Our target was a response regulator from Aquabacterium, with this sequence: MSKHVLIIEDSGSFRMVVKVALERAGYEIIEAASADEACTLLDGRTIHVIVCDVNMPGMNGLDFVRHLRTTNYKFTPVVMLTTDSQIERKAEAADMGVRVWITKPFQPTYLIEAISKLCPL

We began from this 66-residue minibinder: QDDDFIFDQSEEEQRATQRLMELFLRLVERLMEELGGNRELLRIAADILYEAYLREAEAAEERARQ

This is the structural model for those sequences.
């Protein structure tokens, strides 16, 4: 039926932009302002894809994905957002099955296209 | 991965839309400051701004290809 996207991003304005873009594309959005908040949302609800910022205060995005792979969401696709590209961090993410990296700032259409390949409507 | 097919935009197109995206984000921040107490109005304003951003980004990309 509908596809649910969890967005984990501490910037309120950036999270709003992503939410607007994805909702206009037809996705249902679940928001978290931190990795800790996102962990509380891994409670059995439907989540088809996760969009996660790498650099966040406290638990960073890679630590969150590592945790995710120990839960019932271990096969949920993840799109990582980052302010820069570091080869070591990409390799670590790839080892955890992350296939999509998007460098901020990015056009929202890039994110929509990436999500549509992971989670077609 | 970052989806290599997406990054094939020319450097000029990317630079032009990056500046527009930065402006768009600042405008959304301002909308949230002014309208944060009214979620419905904030969303309507954000939708209008996003549509304008998409038109401007498309126009900027078209100019960069010329």
């Amino acid at each position: 039926m509908s596809k649910h996207v969890l967005i984990i991003e501490d910037s309120g304005s950036f999270r709003m932009v992503v939410k607007v873009a994805l909702e206009r594309a037809g996705y249902e959005i679940i928001e978290a302002a931190s990795a800790d908040e996102a962990c509380t949302l891994l409670d059995g609800r439907t989540i088809h894809v996760i969009v996660c910022d790498v650099n966040m205060p406290g638990m960073n995005g890679l630590d969150f994905v590592r945790h995710l792979r120990t839960t019932n969401y271990k096969f949920t696709p993840v799109v990582m957002l980052t302010t820069d590209s570091q080869i070591e961090r990409k390799a670590e993410a790839a080892d955890m099955g992350v296939r999509v990296w998007i460098t901020k700032p990015f056009q929202p259409t890039y994110l929509i296209e990436a999500i549509s390949k992971l989670c077609p409507l | 991965q970052d989806d290599d097919f997406i990054f094939d935009q020319s450097e000029e197109e990317q630079r032009a839309t990056q500046r527009l995206m930065e402006l768009f984000l600042r405008l959304v921040e301002r909308l949230m400051e002014e309208l944060g107490g009214n979620r419905e109005l904030l969303r309507i304003a954000a939708d209008i701004l996003y549509e304008a951003y998409l038109r401007e980004a498309e126009a900027a990309e078209e100019r960069a290809r010329q």

The site centred on a target helix running from G12 to R24, with M16, V17 and V20 offering a nonpolar surface. Beside it lay target P105, Q107, P108 and Y110, and beyond them a strand from V100 to T103. The binder approached with two helices and an N-terminal loop.

Every structure and outcome here was computed, with designs judged by a score for the predicted interface and never by experiment. Each design was made from the best so far, which I'll call the reference, and substitutions always refer to the binder.

We started with L42F+Y50H, in the second helix. L42 had rested on target M16, and Y50 on target V20, A21, R24 and P108. The design ranked far lower, and no reliable complex was predicted. Tyrosine had bridged two parts of the site, which the smaller, more polar histidine may have been unable to do, although L42F could also have contributed.

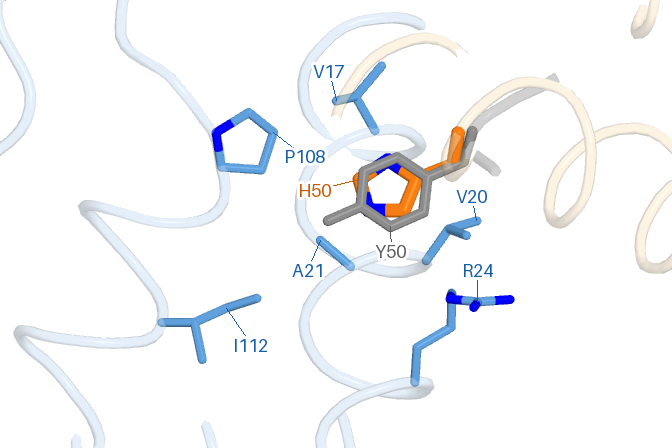
Y50H is shown with the old side chain gray, the new one orange, and target residues including V20, R24 and P108 blue. Here and below, any dashes link polar atoms that lie close in one sampled model; the text counts only contacts that most of the models share.

Next came M32Y+A46P. M32, in the first helix, had lain against target G12 and S13, while A46, in the second, had grazed target M16 and V20. This was a much poorer predicted binder, with no dependable placement. Proline lacks the backbone hydrogen that a helix uses for bonding, so A46P was the natural suspect.

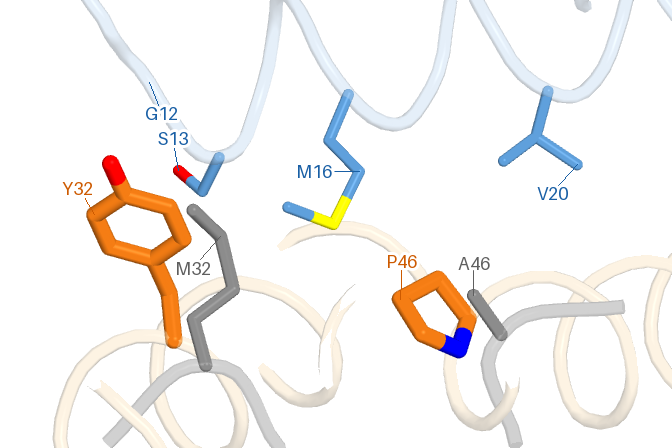
M32Y+A46P appears beside target G12, S13, M16 and V20.

F5Y+I6G took us to the N-terminal loop, where F5 had touched target K117 and I6 had brushed target Y110. The ranking hardly moved, and the reference stayed. Y5 made a backbone-to-backbone hydrogen bond with target W101, while G6 had no lasting contact. The loop may simply have traded one attachment for another.

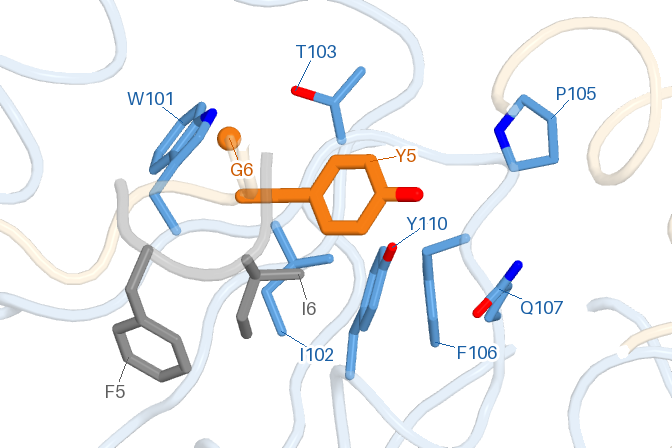
F5Y+I6G is shown near target W101, I102 and Y110, with the old binder laid onto the new pose.

In D2E+M32H, loop residue D2 had only skimmed target K90, and M32 had covered target G12 and S13. The design ranked about level and was not kept. E2 found no steady partner, but H32 retained both of methionine's. Position 32 apparently tolerated a ring, which added to the suspicion about the earlier proline.

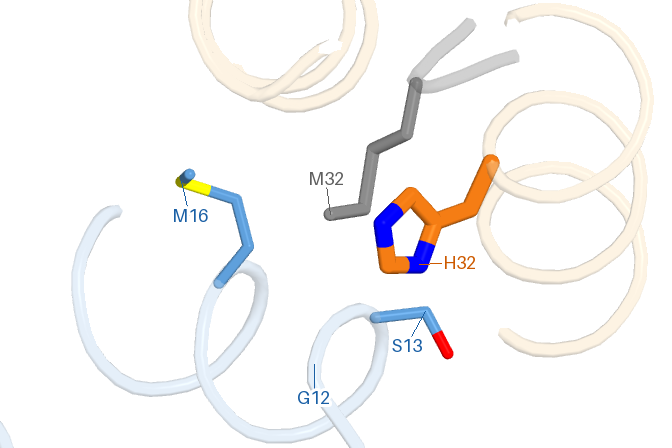
M32H appears with target G12, S13 and M16.

F5D+Y53R put charges in place of two aromatics: loop residue F5, against target K117, and second-helix Y53, against target P108. It was far inferior by the score, and the binder could not be placed with confidence. Aromatic rings sit well on proline, so losing that pairing plausibly hurt, though the loop substitution could have too.

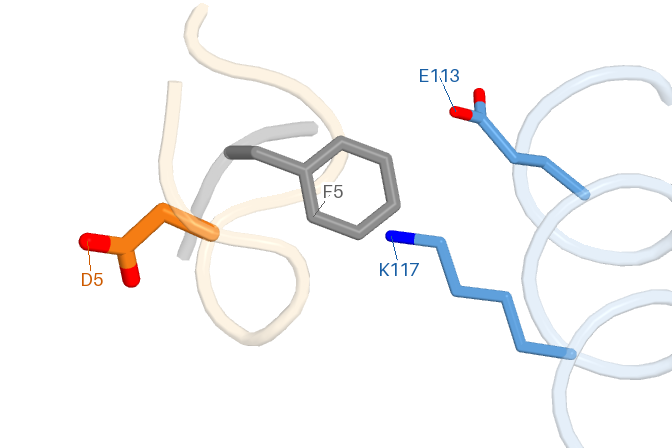
F5D is shown near target E113 and K117, with the variant laid onto the earlier design's pose.

Then came Q9M+Y50E. Q9, in the loop, had leaned on target Y110, and Y50 had spanned target V20, A21, R24 and P108. This design ranked far lower and gave no trustworthy complex. Glutamate might in principle have paired with target R24, but it probably could not replace a broad ring among nonpolar neighbours. The effect of Q9M was not separated.

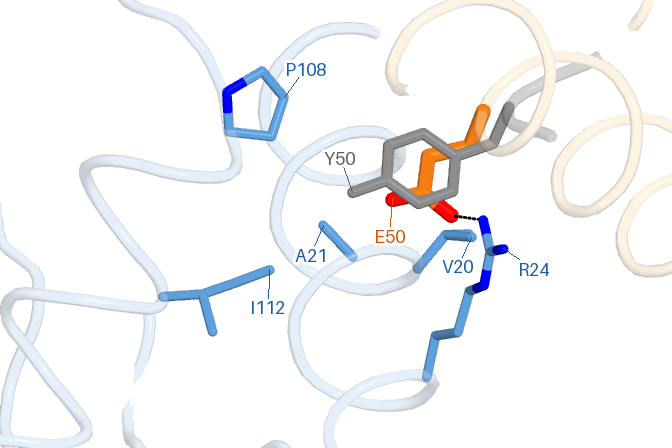
Y50E appears among target V20, A21, R24 and P108.

E51Q+Y53M altered the second helix, where E51 had just reached target R24 and Y53 had sat on target P108. The result was a poorer predicted binder. Q51 lay against target R24 and hydrogen-bonded to it, but M53 scarcely met target P108. The new bond seemingly did not make up for losing the ring, or perhaps the negative charge.

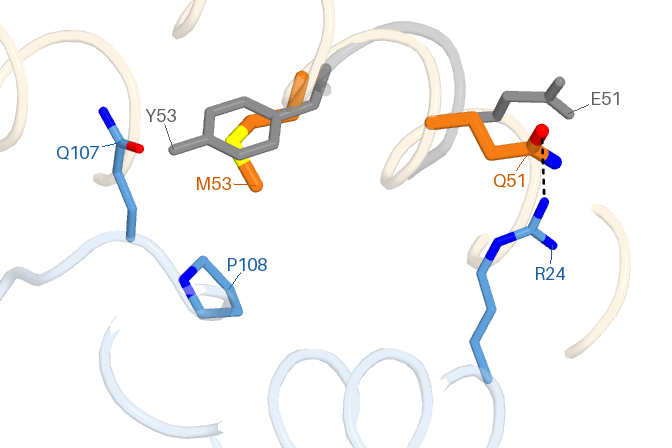
E51Q+Y53M is shown with target R24, Q107 and P108.

In D3Y+T17Q, loop residue D3 had grazed target V100, and first-helix T17 had touched target Q107. The design ranked higher and became the reference. Y3 now rested on target K90, and Q17 added a hydrogen bond to its contact with target Q107. Glutamine's longer reach and tyrosine's larger surface could each have helped.

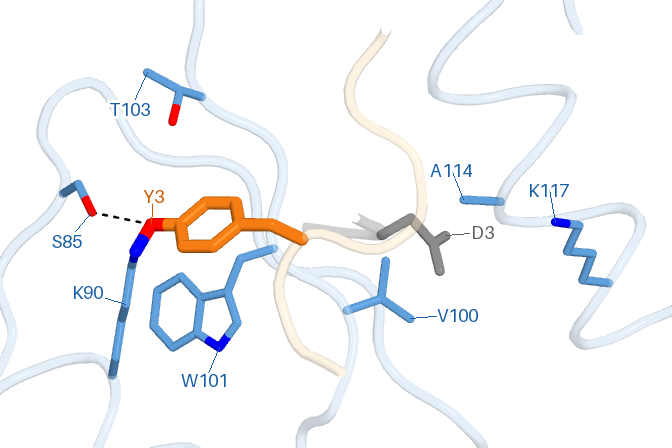
D3Y appears near target K90, V100 and W101.

On that background came F5Y+V28I. F5 now lay against target V100, A114 and K117, and first-helix V28 against target S13, M16 and V17. This was superior by the score, and both substitutions were carried forward. Y5 contacted target V100, E113 and A114, while I28 kept target S13 and M16. Isoleucine may have filled its space more snugly, or the loop settled better; the contacts did not distinguish these possibilities.

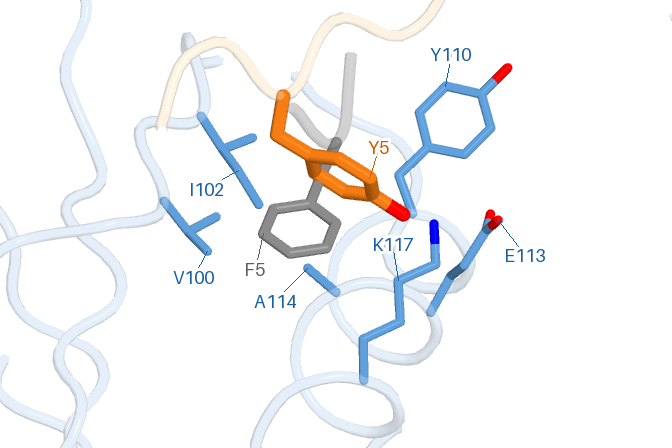
F5Y is shown near target V100, E113, A114 and K117, with the old binder laid onto the new pose.

F7Y+Y50K changed loop residue F7, which had touched target I102 and Y110, and Y50, seated between target V20, A21, R24 and P108. It was a far poorer predicted binder, without a convincing bound arrangement. Lysine would have brought positive charge near target R24, but the common thread with histidine and glutamate was the missing tyrosine.

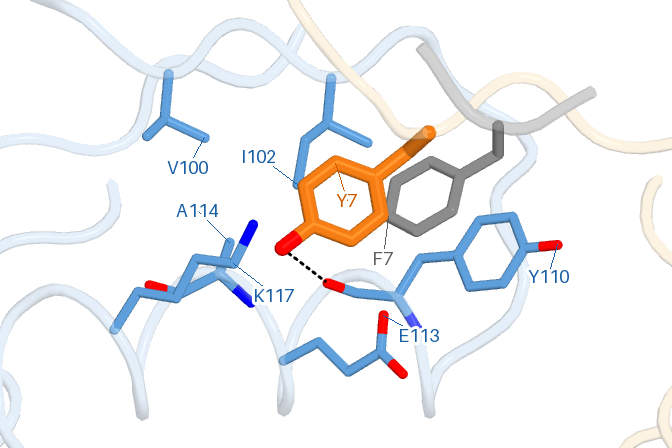
F7Y appears with target residues including I102 and Y110.

In F7M+E29G, F7 again started on target I102 and Y110, and first-helix E29 had hydrogen-bonded to target S13. The design ranked much the same, so the reference stood. M7 kept only target Y110, and G29 lost the bond. That bond was perhaps worth little, as often happens where water can take a partner's place.

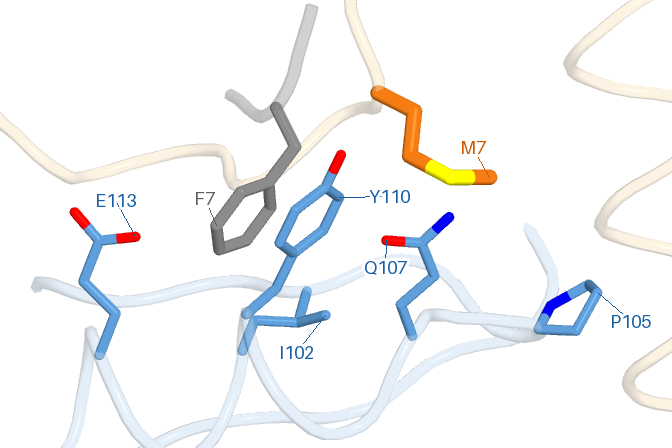
F7M is shown near target I102, P105 and Y110.

Q1Y+F7Y lay wholly in the loop. Q1 had brushed target R99, and F7 had contacted target I102 and Y110. By the score it was essentially a tie, and neither substitution was kept. Y1 settled on target R99, while Y7 had no persistent contact. Since F7Y was tolerated here, Y50K looked the likelier cause of the earlier collapse.

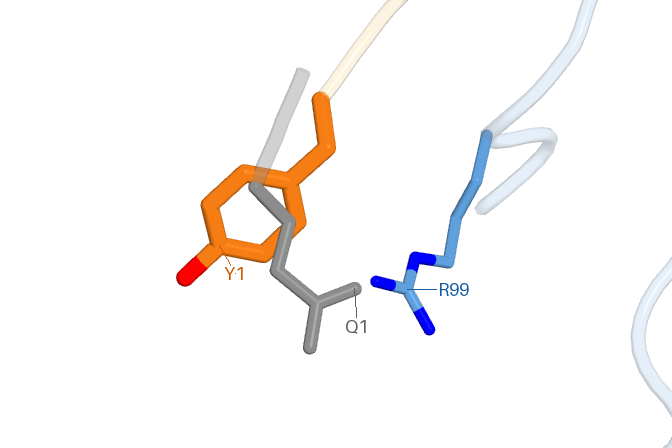
Q1Y appears beside target R99.

L25F+L54Q changed one residue in each helix. L25 had nestled against target S13, F14 and V17, and L54 had hardly reached target T109. The design ranked far lower. F25 kept target F14 and V17, and Q54 stayed marginal, but binder Q17 and Q18 lost their packing on target Q107 and P105. The bulkier ring may have shifted the first helix, though it was not tested alone.

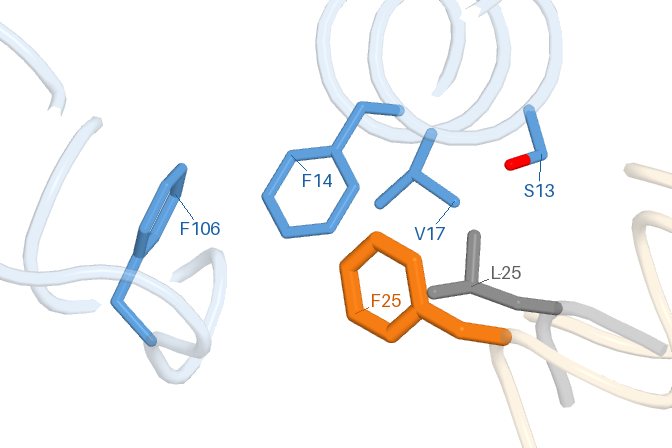
L25F is shown with target S13, F14, V17 and F106.

Next was Q17M+D47E+L54E. Q17 had hydrogen-bonded to target Q107; in the second helix, D47 had skimmed target V20 and R24, and L54 target T109. This was far inferior by the score. M17 touched target Q107 without the bond, E47 remained peripheral, and E54 formed a salt bridge with target R24. The lost bond may have mattered, but both designs that made L54 polar fell sharply, so that leucine may have had a structural role.

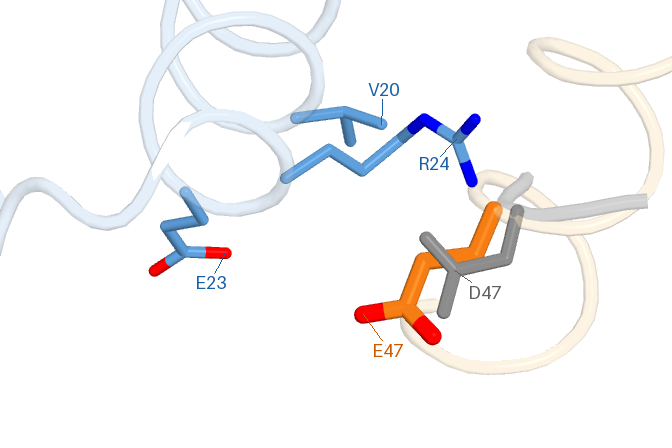
D47E appears near target V20, E23 and R24.

Q17Y+I28L revisited the first helix, with Q17 bonded to target Q107 and I28 against target S13 and M16. It ranked lower. Both new residues kept those interactions, yet binder Y3 lost a backbone hydrogen bond to target R99, and binder Y5 left target V100 and E113. The local contacts did not explain the drop; altered side-chain shapes may have nudged the whole binder.

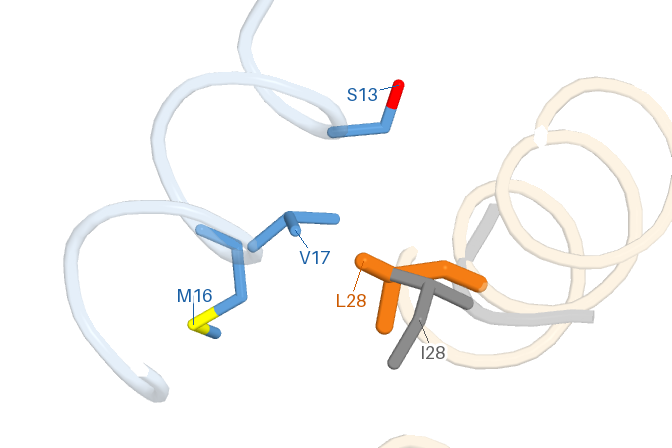
I28L is shown against target S13, M16 and V17.

In D4N+F24L+N38R, loop residue D4 had grazed target K90 and R99, first-helix F24 had rested on target V17, and N38, between the helices, had lacked a steady partner. This was a better predicted binder and became the reference. N4 hydrogen-bonded to target T103, L24 kept target V17, and R38 made no lasting contact. The new bond was a plausible contributor, but the three substitutions shared the credit.

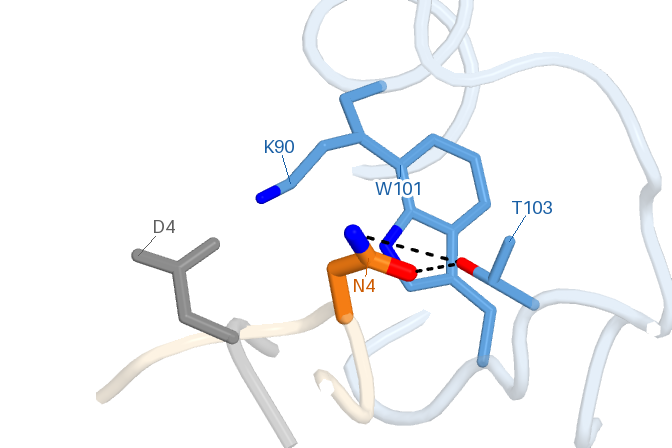
D4N appears with target K90, W101 and T103.

Q18A+R43L changed first-helix Q18, which had lain on target P105, and second-helix R43, which had touched target V20 and formed a salt bridge with target E23. The ranking was about unchanged, and the reference remained. A18 hardly reached target P105, and L43 turned to target K19. Binder D47 gained a salt bridge with target R24, so the lost contacts may have been either dispensable or compensated.

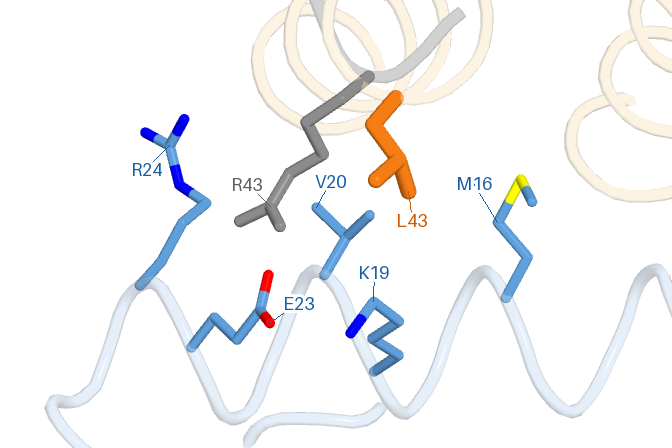
R43L is shown near target K19, V20 and E23.

The best design overall carried D3Y+D4N+F5Y+T17Q+F24L+V28I+N38R and ranked far higher than the start, with a confidently predicted interface. Its sequence was: QDYNYIFDQSEEEQRAQQRLMELLLRLIERLMEELGGRRELLRIAADILYEAYLREAEAAEERARQ

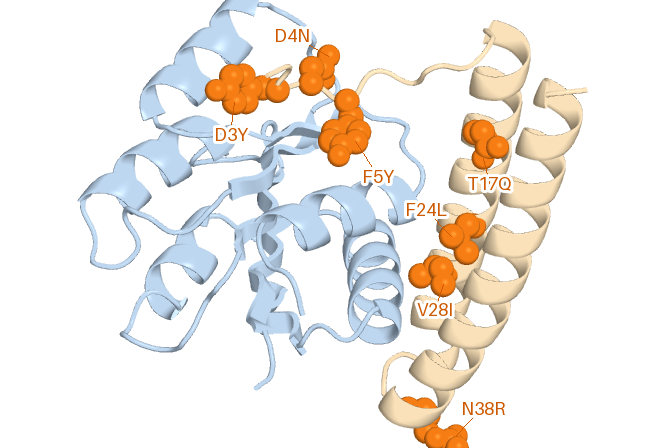
The whole final complex is shown with the target pale blue, the binder pale orange, and side chains that differ from the start as orange spheres.

So what did this target want? The predictions favored tyrosines at binder positions 50 and 53, the first bridging target V20, R24 and P108, the second covering that same proline. Along target S13 to V17 they favored aliphatic side chains, namely binder L24, L25 and I28, with M21 nearby on target P108. Around that core they favored amides, binder Q17 for target Q107 and N4 for target T103, and loop tyrosines at positions 3 and 5 beside the target strand.

Binder positions 7, 18, 29 and 43 appeared more forgiving. The substitutions came in groups, so individual blame remained an inference, but the predictions argued against replacing Y50 or Y53, putting proline in the second helix, enlarging L25 or making L54 polar. A new hydrogen bond or salt bridge at the rim did not by itself ensure a better predicted binder.